# Designing a minibinder against a bacterial transferase

The target is a transferase from Pseudomonadota, or possibly one domain of it.

Target sequence: MHLGGVVIGEHVEIGAFNAIVRGTLSDTTIGNHVKTDNLVHIAHNCEIREGALIIACAEISGGVTVGKNAWVGPNASIIQKVQIGEGALVGIGAVVTKDVDAGSVYAGNPARLLRKI

The binder is a helical protein of 93 residues.

Starting design: GSAEFLREALERIRKGRVDADDLNEIIFLVARGKSPRIREMAAKAADAAIRAIDPKDLPLFRDLEAMMRLAEIDFPAVHEAFEELREEVRRRQ

Predicted starting complex, target first:
């Protein structure tokens, strides 16, 4: 039996043509003050924490956590089960294949640390 | 830190090329910079960067447009610079 859904908090903005996929046993969650742009994919069982910004055409794979106030740049792709730390910045077009530390800037394909904020 | 990045980014902008990763981080700091000073420095860098963008560089313009649509930016000069660029891009179509 599939019990998961989508839970969306308060003051959330969701762009056009977003795909937000429900969770399997638990929910896919979108926290308060999250904003997504157009053409964003948020796969099953993701946790998008308060204040995160997900910009146009980003693809968020299953089971990803996007930390509080993190910034996911346009066209970024994040593989499954990655954790994006609080306040992290993911670069334009980045392909994120590993966890991103809080307060860091990651960019490129594959994404690498550019600096700590 | 952020101040050092902004000073270095401004120097690169003066040399005539706006790097996409610089632009992304600059706009991030305008919206999310930890202090009013950092946000003000970032806003000045954003104004300079936007004014240096080649209107024919459509991929960079589209990335900026997406960021501007979503980021809550409360610096009128940054919005003015973006609108001027957007109009110039439109005129060349």
């Amino acid at each position: 039996m599939h019990l998961g859904g989508v839970v969306i908090g308060e003051h959330v903005e969701i762009g056009a043509f977003n795909a937000i996929v429900r969770g399997t046993l638990s929910d896919t969650t979108i926290g308060n003050h999250v904003k997504t742009d157009n053409l964003v994919h948020i796969a099953h069982n993701c946790e998008i924490r308060e204040g995160a910004l997900i910009i146009a055409c980003a693809e968020i794979s299953g089971g990803v956590t996007v930390g509080k106030n993190a910034w996911v740049g346009p066209n970024a792709s994040i593989i499954q089960k990655v954790q994006i730390g609080e306040g992290a910045l993911v670069g334009i077009g980045a392909v994120v294949t590993k966890d991103v530390d809080a307060g860091s800037v990651y960019a490129g394909n594959p994404a690498r640390l550019l600096r700590k904020i | 830190g952020s101040a050092e990045f902004l000073r270095e980014a401004l120097e690169r902008i003066r040399k005539g090329r706006v790097d996409a990763d610089d632009l992304n981080e600059i706009i991030f700091l305008v919206a999310r910079g930890k202090s009013p000073r950092i946000r003000e420095m970032a806003a000045k860098a954003a104004d300079a960067a936007i004014r240096a963008i080649d209107p024919k560089d459509l991929p960079l313009f589209r990335d900026l447009e997406a960021m501007m649509r979503l980021a809550e930016i409360d610096f009128p000069a940054v919005h003015e610079a973006f609108e001027e660029l957007r109009e110039e891009v439109r005129r060349r179509q």

The target's site consists mostly of loops. It offers nonpolar side chains (Leu53, Ile55, Trp71, Pro74, Leu89, Ile92, Ile117) alongside charged ones (Glu13, Lys35, Asp37, Arg115). The binder meets it mainly with helix 2, which lies against Trp71, Leu89 and Arg115, and helix 4, which reaches Lys35, Asp37 and Pro74.

All structures and binding outcomes here are computed, not measured. Each candidate mutates the working design, the best binder so far, and replaces it only if predicted to bind better.

## Candidate 1

Phenylalanine 28 changes to isoleucine and alanine 31 to leucine in helix 2, and arginine 69 to aspartate in helix 4. The computed result is much weaker binding. Ile28 keeps target Trp71 and Leu89 but no longer reaches Ile117, and Leu31 only grazes the surface. Asp69 replaces a salt bridge to target Asp37 with a probably repulsive pairing of negative charges.

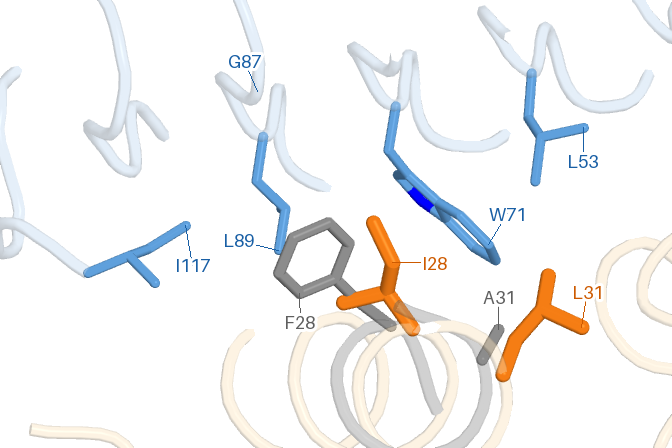
Phenylalanine 28 to isoleucine and alanine 31 to leucine near target Trp71 and Leu89, with old side chains gray, new ones orange and target residues blue. The close-ups each come from a single predicted structure, whose polar contacts are dashed; the text counts only contacts that most of the models share.

## Candidate 2

Aspartate 21 becomes proline and glutamate 25 methionine in helix 2, and aspartate 63 becomes glutamate in helix 4. Next to the working design, this variant is predicted to bind far worse. Met25 reaches target Val105 but forfeits the salt bridge to Arg115, while Glu63 loosens against Pro74 and Ile92. Proline, lacking an amide hydrogen, may also disturb the helix.

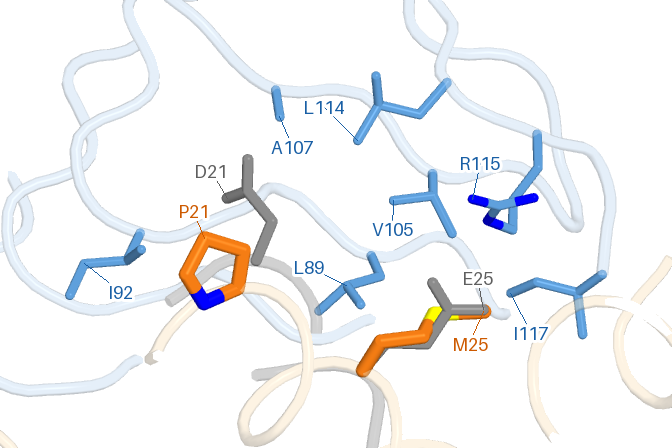
Glutamate 25 to methionine and aspartate 21 to proline, near target Leu89, Val105 and Arg115.

## Candidate 3

Along helix 2, glutamate 25 changes to valine, phenylalanine 28 to valine and arginine 32 to tyrosine. Predicted engagement is sharply reduced. The originals touched target Arg115, Trp71 and the Gly51 and Asn69 backbone, respectively. The variant has no reliable modelled placement, so contacts cannot explain the result.

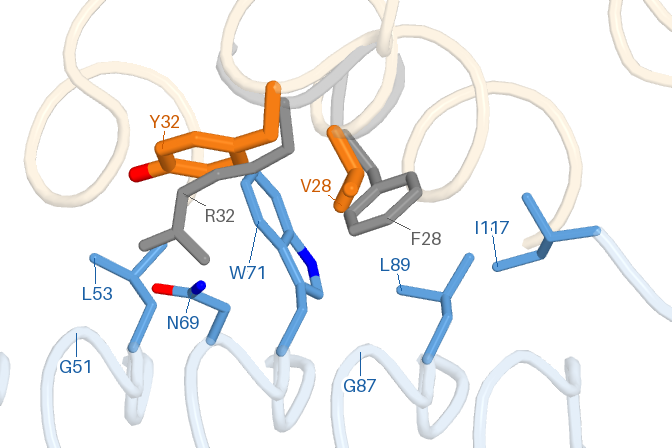
Arginine 32 to tyrosine and phenylalanine 28 to valine, overlaid on the earlier pose near target Asn69, Trp71 and Leu89.

## Candidate 4

Glutamate 25 to valine joins arginine 69 to lysine and, in the loop after helix 4, glutamate 72 to leucine. Binding is computed to be far weaker. Lys69 preserves the salt bridge to target Asp37, but Val25 loses the one to Arg115 and Leu72 the one to Lys35. Nonpolar side chains this short probably offer those charged residues little in return.

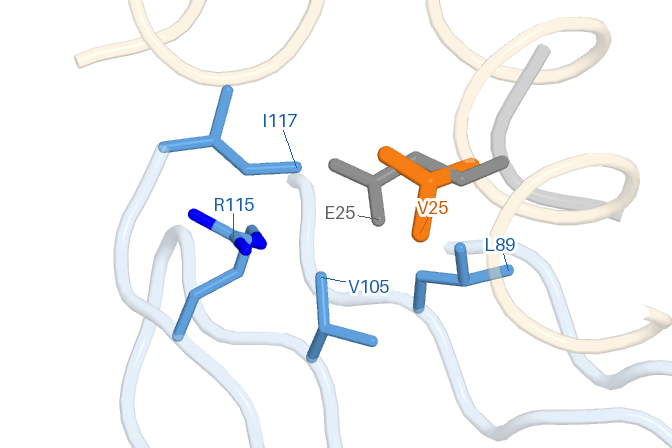
Glutamate 25 to valine, near target Leu89, Val105 and Arg115.

## Candidate 5

Phenylalanine 5 becomes leucine in helix 1, alanine 20 glutamate in helix 2, and alanine 66 leucine in helix 4. The variant is expected to bind much worse than the working design. Leu5 adds contact with target Ile117 and Leu66 with Ala56, while Glu20 stays peripheral. However, binder Asp63 and Met67 lose target Pro74, suggesting that Leu66 displaces its neighbors.

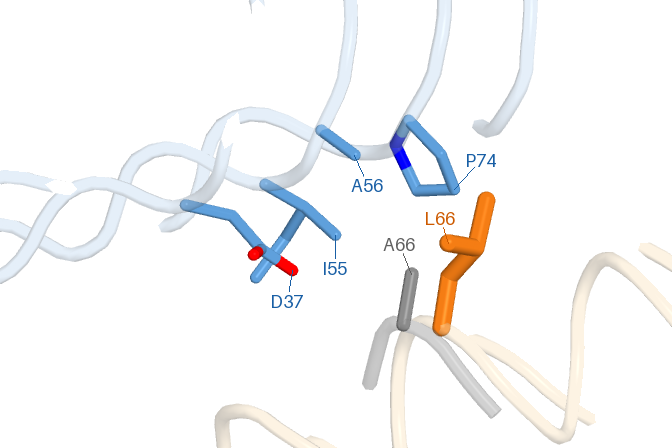
Alanine 66 to leucine, near target Ala56 and Pro74.

## Candidate 6

Aspartate 21 changes to serine, glutamate 25 to alanine and alanine 66 to glutamate. Modelled engagement falls steeply. Ser21 remains marginal, and Ala25 is too short to keep the packing against target Leu89 or the pairing with Arg115. Glu66 brings a negative charge close to target Asp37, probably adding repulsion.

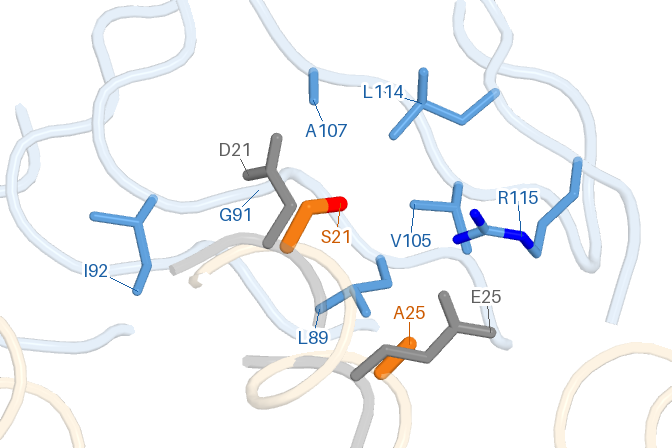
Glutamate 25 to alanine and aspartate 21 to serine, near target Leu89, Leu114 and Arg115.

## Candidate 7

In helix 2, aspartate 21 becomes asparagine, alanine 31 arginine and arginine 32 glutamine. Computed binding is essentially unaltered, so the working design stays. Arg31 gains packing against target Leu53 and Trp71 but approaches the like-charged Lys35. Gln32 keeps the hydrogen bond to the target's Asn69 backbone and loses that to Gly51. Gains and losses may cancel.

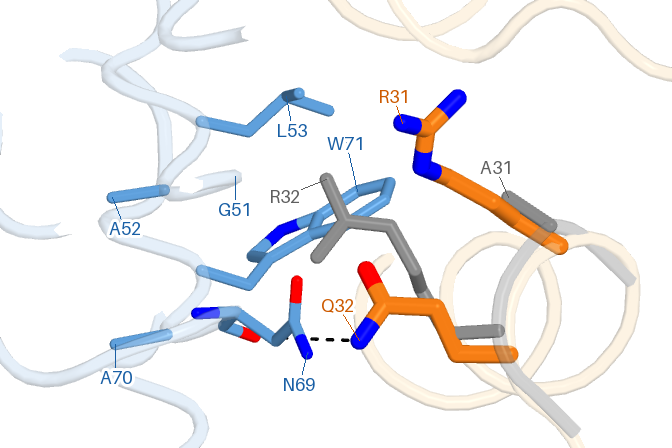
Arginine 32 to glutamine and alanine 31 to arginine, near target Leu53, Asn69 and Trp71.

## Candidate 8

Lysine 56 changes to arginine in a loop, and aspartate 63 to asparagine and leucine 70 to alanine in helix 4. This variant is predicted to bind better, and it becomes the working design.

Asn63 still rests on target Pro74 and Ile92 and adds a hydrogen bond to Asn75. Ala70 retains Asp37, Leu53 and Ile55, while its backbone now hydrogen-bonds to target Lys35. The smaller side chain may let the helix settle closer, as binder Met67 also gains target Ile92. Arg56 makes no lasting contact, and no mutation can be credited alone.

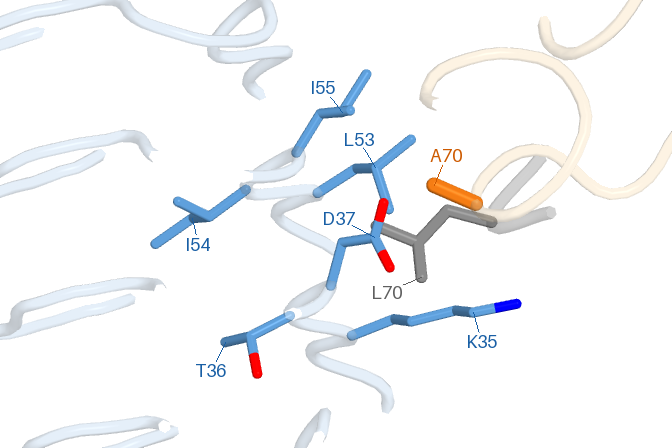
Leucine 70 to alanine, near target Lys35, Asp37, Leu53 and Ile55.

## Candidate 9

Isoleucine 27 becomes tryptophan and phenylalanine 28 glutamine in helix 2, and alanine 66 becomes tryptophan. Predicted engagement is reduced. Trp27 still meets target Trp71, and Trp66 gains Ala56, Cys57 and Pro74. Gln28, however, loses Ile117 and puts a polar amide against nonpolar surface, which may outweigh the added packing.

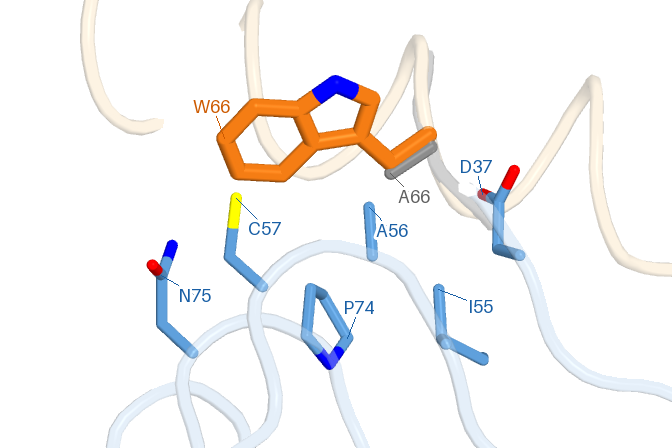
Alanine 66 to tryptophan, near target Ala56, Cys57 and Pro74.

## Candidate 10

Asparagine 24 in helix 2 changes to isoleucine, phenylalanine 28 to leucine and alanine 70 to glycine. The computed outcome is much weaker binding. Ile24 touches target Leu89 and Ile92 but gives up hydrogen bonds to Trp71 and the Val90 backbone. Leu28 falls short of target Ile117, and Gly70 sheds alanine's packing, so all three may contribute.

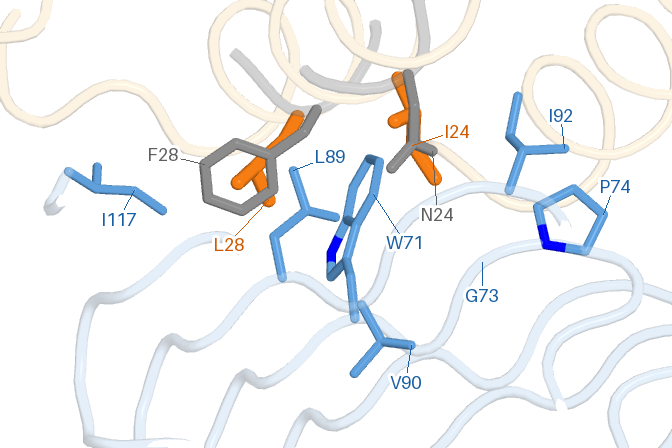
Asparagine 24 to isoleucine and phenylalanine 28 to leucine, near target Trp71, Leu89 and Ile92.

## Candidate 11

Aspartate 21 becomes asparagine, alanine 66 serine and alanine 70 leucine. Beside the working design, the variant is expected to bind worse. Asn21 hydrogen-bonds to the target's Ile92 backbone and Ser66 to Asp37. Yet Leu70 misses target Leu53, and binder Met67 loses Pro74 and Ile92, consistent with leucine propping helix 4 away.

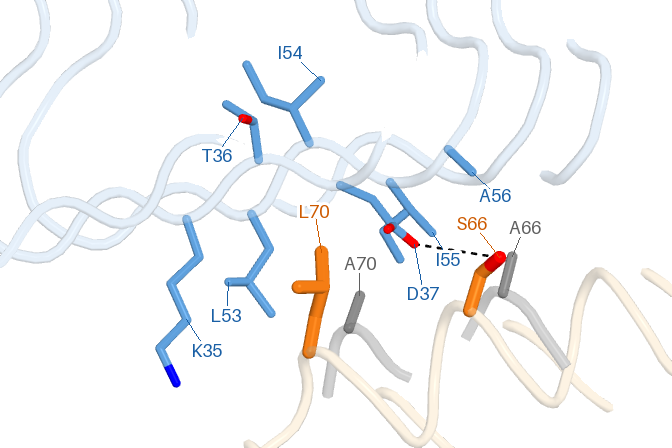
Alanine 70 to leucine and alanine 66 to serine, near target Lys35, Asp37 and Ile55.

## Candidate 12

Alanine 31 and arginine 32 both change to serine, and alanine 66 to isoleucine. Modelled engagement is greatly reduced. Ile66 picks up target Pro74, but Ser31 only brushes Trp71 and Ser32 cannot reach the backbone that arginine bonded. Binder Asn24 also loses its hydrogen bonds, suggesting that helix 2 loosens.

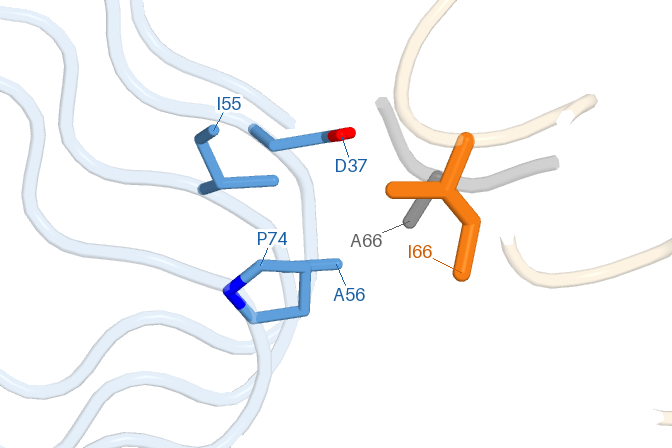
Alanine 66 to isoleucine, near target Ala56 and Pro74.

## Candidate 13

Glutamate 25, alanine 66 and glutamate 72 each become glutamine. Computed binding is about the same, and the mutations are not kept. Gln25 holds target Arg115 with a hydrogen bond, so a salt bridge there seems dispensable. Gln66 lies against target Ala56 and Pro74 and bonds to Asn75, while Gln72 removes a like charge near Glu13. These apparent gains yield no predicted benefit.

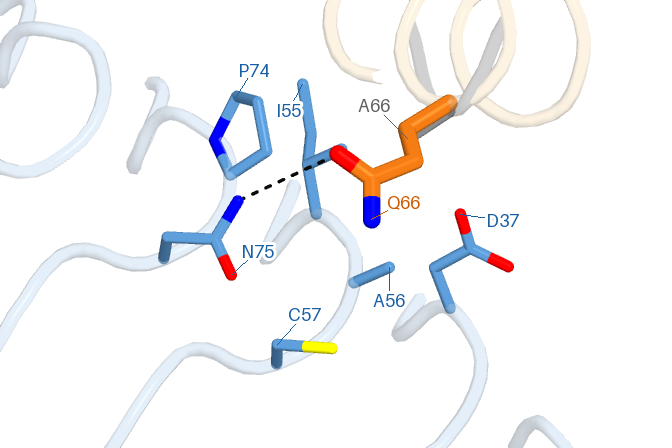
Alanine 66 to glutamine, near target Ala56, Pro74 and Asn75.

## Candidate 14

Aspartate 21 changes to phenylalanine, asparagine 24 to aspartate and alanine 70 to glycine. The variant is predicted to bind far worse. Phe21 trades target Leu114 for Ile92. Asp24 bonds to the Ile92 backbone in place of Trp71 and Val90, and its charge probably suits this nonpolar patch poorly. Gly70 keeps only its backbone bond to target Lys35.

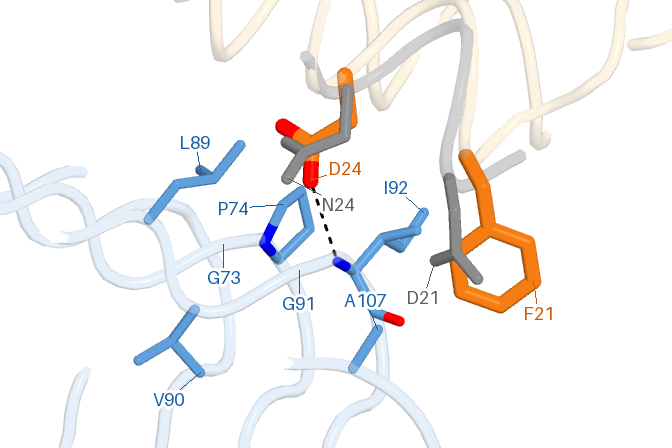
Asparagine 24 to aspartate and aspartate 21 to phenylalanine, near target Val90 and Ile92.

## Candidate 15

Asparagine 24 becomes phenylalanine, isoleucine 27 leucine and arginine 69 tyrosine. Predicted engagement drops sharply. Phe24 spreads across the target from Ile55 to Ile92, but Leu27 slips from Trp71 and Tyr69 cannot form the salt bridge to Asp37. Binder Asn63 also loses target Pro74 and Asn75, so the rigid ring at 24 may crowd the interface.

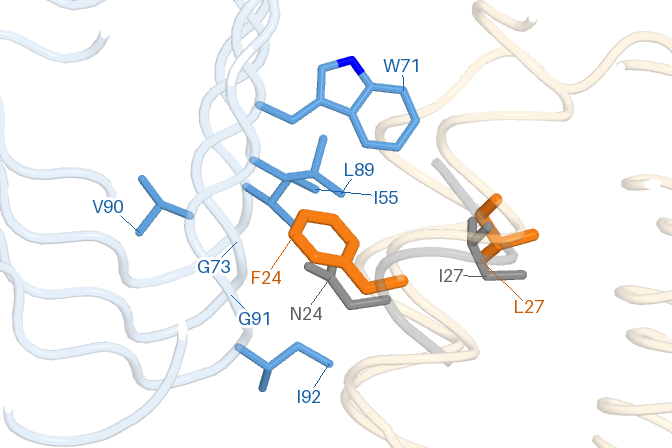
Asparagine 24 to phenylalanine and isoleucine 27 to leucine, near target Trp71, Leu89 and Ile92.

## Candidate 16

Asparagine 24 changes to methionine, glutamate 25 to tyrosine and, in a loop, phenylalanine 75 to valine. The computed result is tighter binding, and this becomes the working design.

Met24 exchanges hydrogen bonds for packing along target Gly73, Pro74 and Leu89 through Ile92. Its flexible, unbranched chain may fit where isoleucine and phenylalanine fit less well. Tyr25 gives up the salt bridge but covers target Leu89, Val105, Arg115 and Ile117. Position 75 has no stable target contact before or after, and the individual contributions remain unresolved.

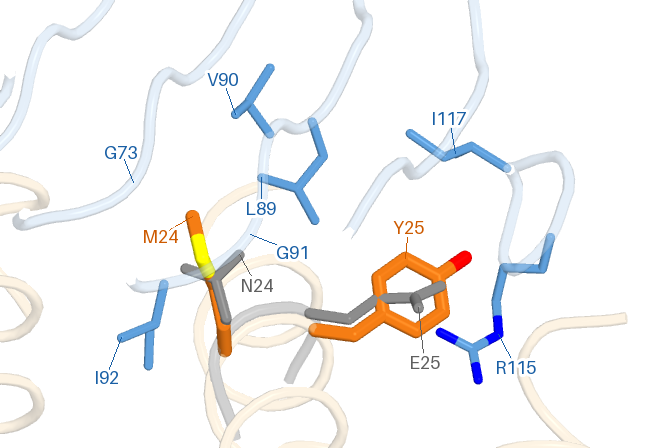
Asparagine 24 to methionine and glutamate 25 to tyrosine, near target Leu89, Ile92, Arg115 and Ile117.

## Candidate 17

Phenylalanine 5 becomes tyrosine, phenylalanine 28 arginine and, in helix 4, alanine 71 histidine. Next to the working design, the variant is expected to bind much worse. Tyr5 keeps target Arg115, and His71 adds Leu53. Arg28 bonds to the target's Gly87 backbone but abandons Leu89 and Ile117, and binder Tyr25 loses Leu89 too. Disruption of this nonpolar cluster is a likely cause.

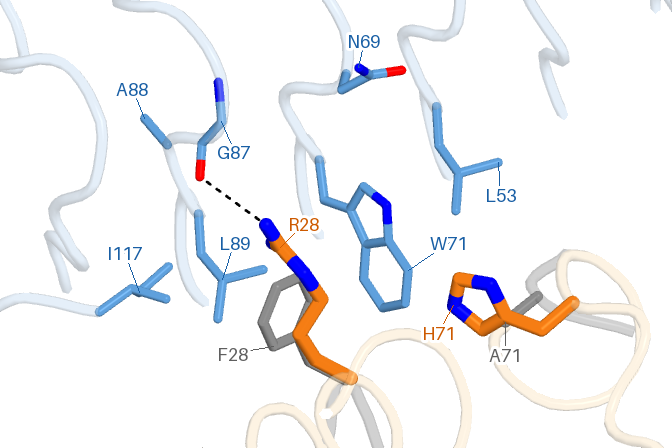
Phenylalanine 28 to arginine and alanine 71 to histidine, near target Leu53, Trp71 and Gly87.

## Candidate 18

Tyrosine 25 changes to aspartate, arginine 32 to tyrosine and alanine 66 to arginine. Modelled engagement is much reduced. Asp25 restores a salt bridge to target Arg115 but uncovers Val105 and Ile117, apparently a poor exchange. Tyr32 still meets target Trp71. Arg66 touches Ala56, while binder Asn63 loses its bond to target Asn75.

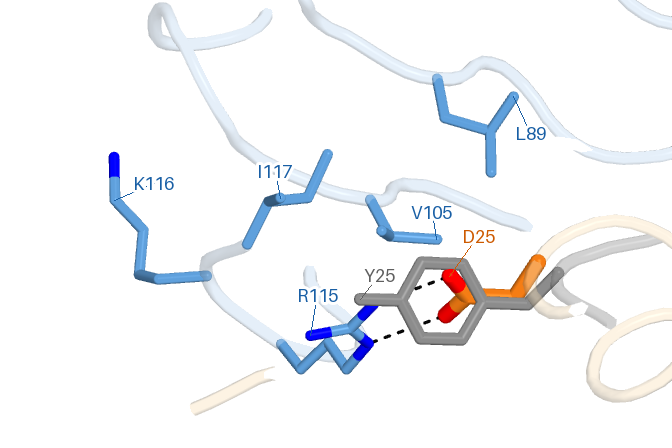
Tyrosine 25 to aspartate, near target Val105, Arg115 and Ile117.

## The final design

Candidate 16 is the best overall, with a confidently modelled interface and far better predicted binding than the start. It carries Arg56, Asn63 and Ala70 from candidate 8, plus Met24, Tyr25 and Val75.

Final sequence: GSAEFLREALERIRKGRVDADDLMYIIFLVARGKSPRIREMAAKAADAAIRAIDPRDLPLFRNLEAMMRAAEIDVPAVHEAFEELREEVRRRQ

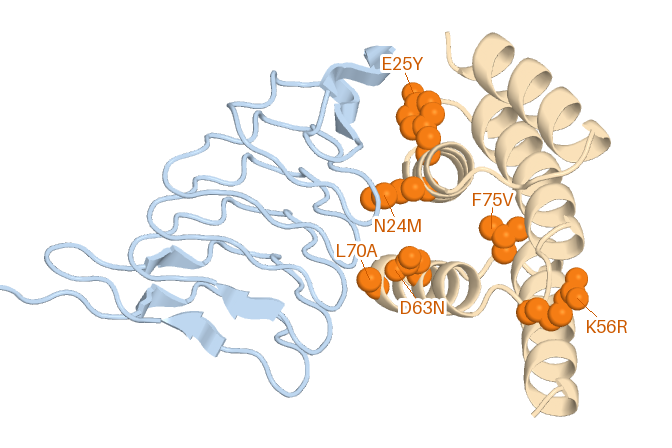
The final complex, with the target pale blue, the binder pale orange and side chains that differ from the start as orange spheres.

## What the target asks of a binder

Because mutations came in groups, these preferences are inferences. On helix 2, the predictions favor broad nonpolar coverage: flexible methionine at 24 against target Pro74 and Ile92, tyrosine at 25 across Val105 and Arg115, and phenylalanine at 28 spanning Trp71, Leu89 and Ile117. Every candidate replacing Phe28 is predicted to bind worse.

On helix 4, they favor a close fit with well-placed polar groups: asparagine at 63 for target Asn75, methionine at 67 against Pro74 and Ile92, arginine at 69 for Asp37, and alanine at 70 rather than leucine or glycine. Alanine suffices at 66, where glutamine appears tolerated.

The predictions disfavor negative charge near target Asp37, short side chains at binder position 25, and added contacts that come at the expense of the neighbors' packing.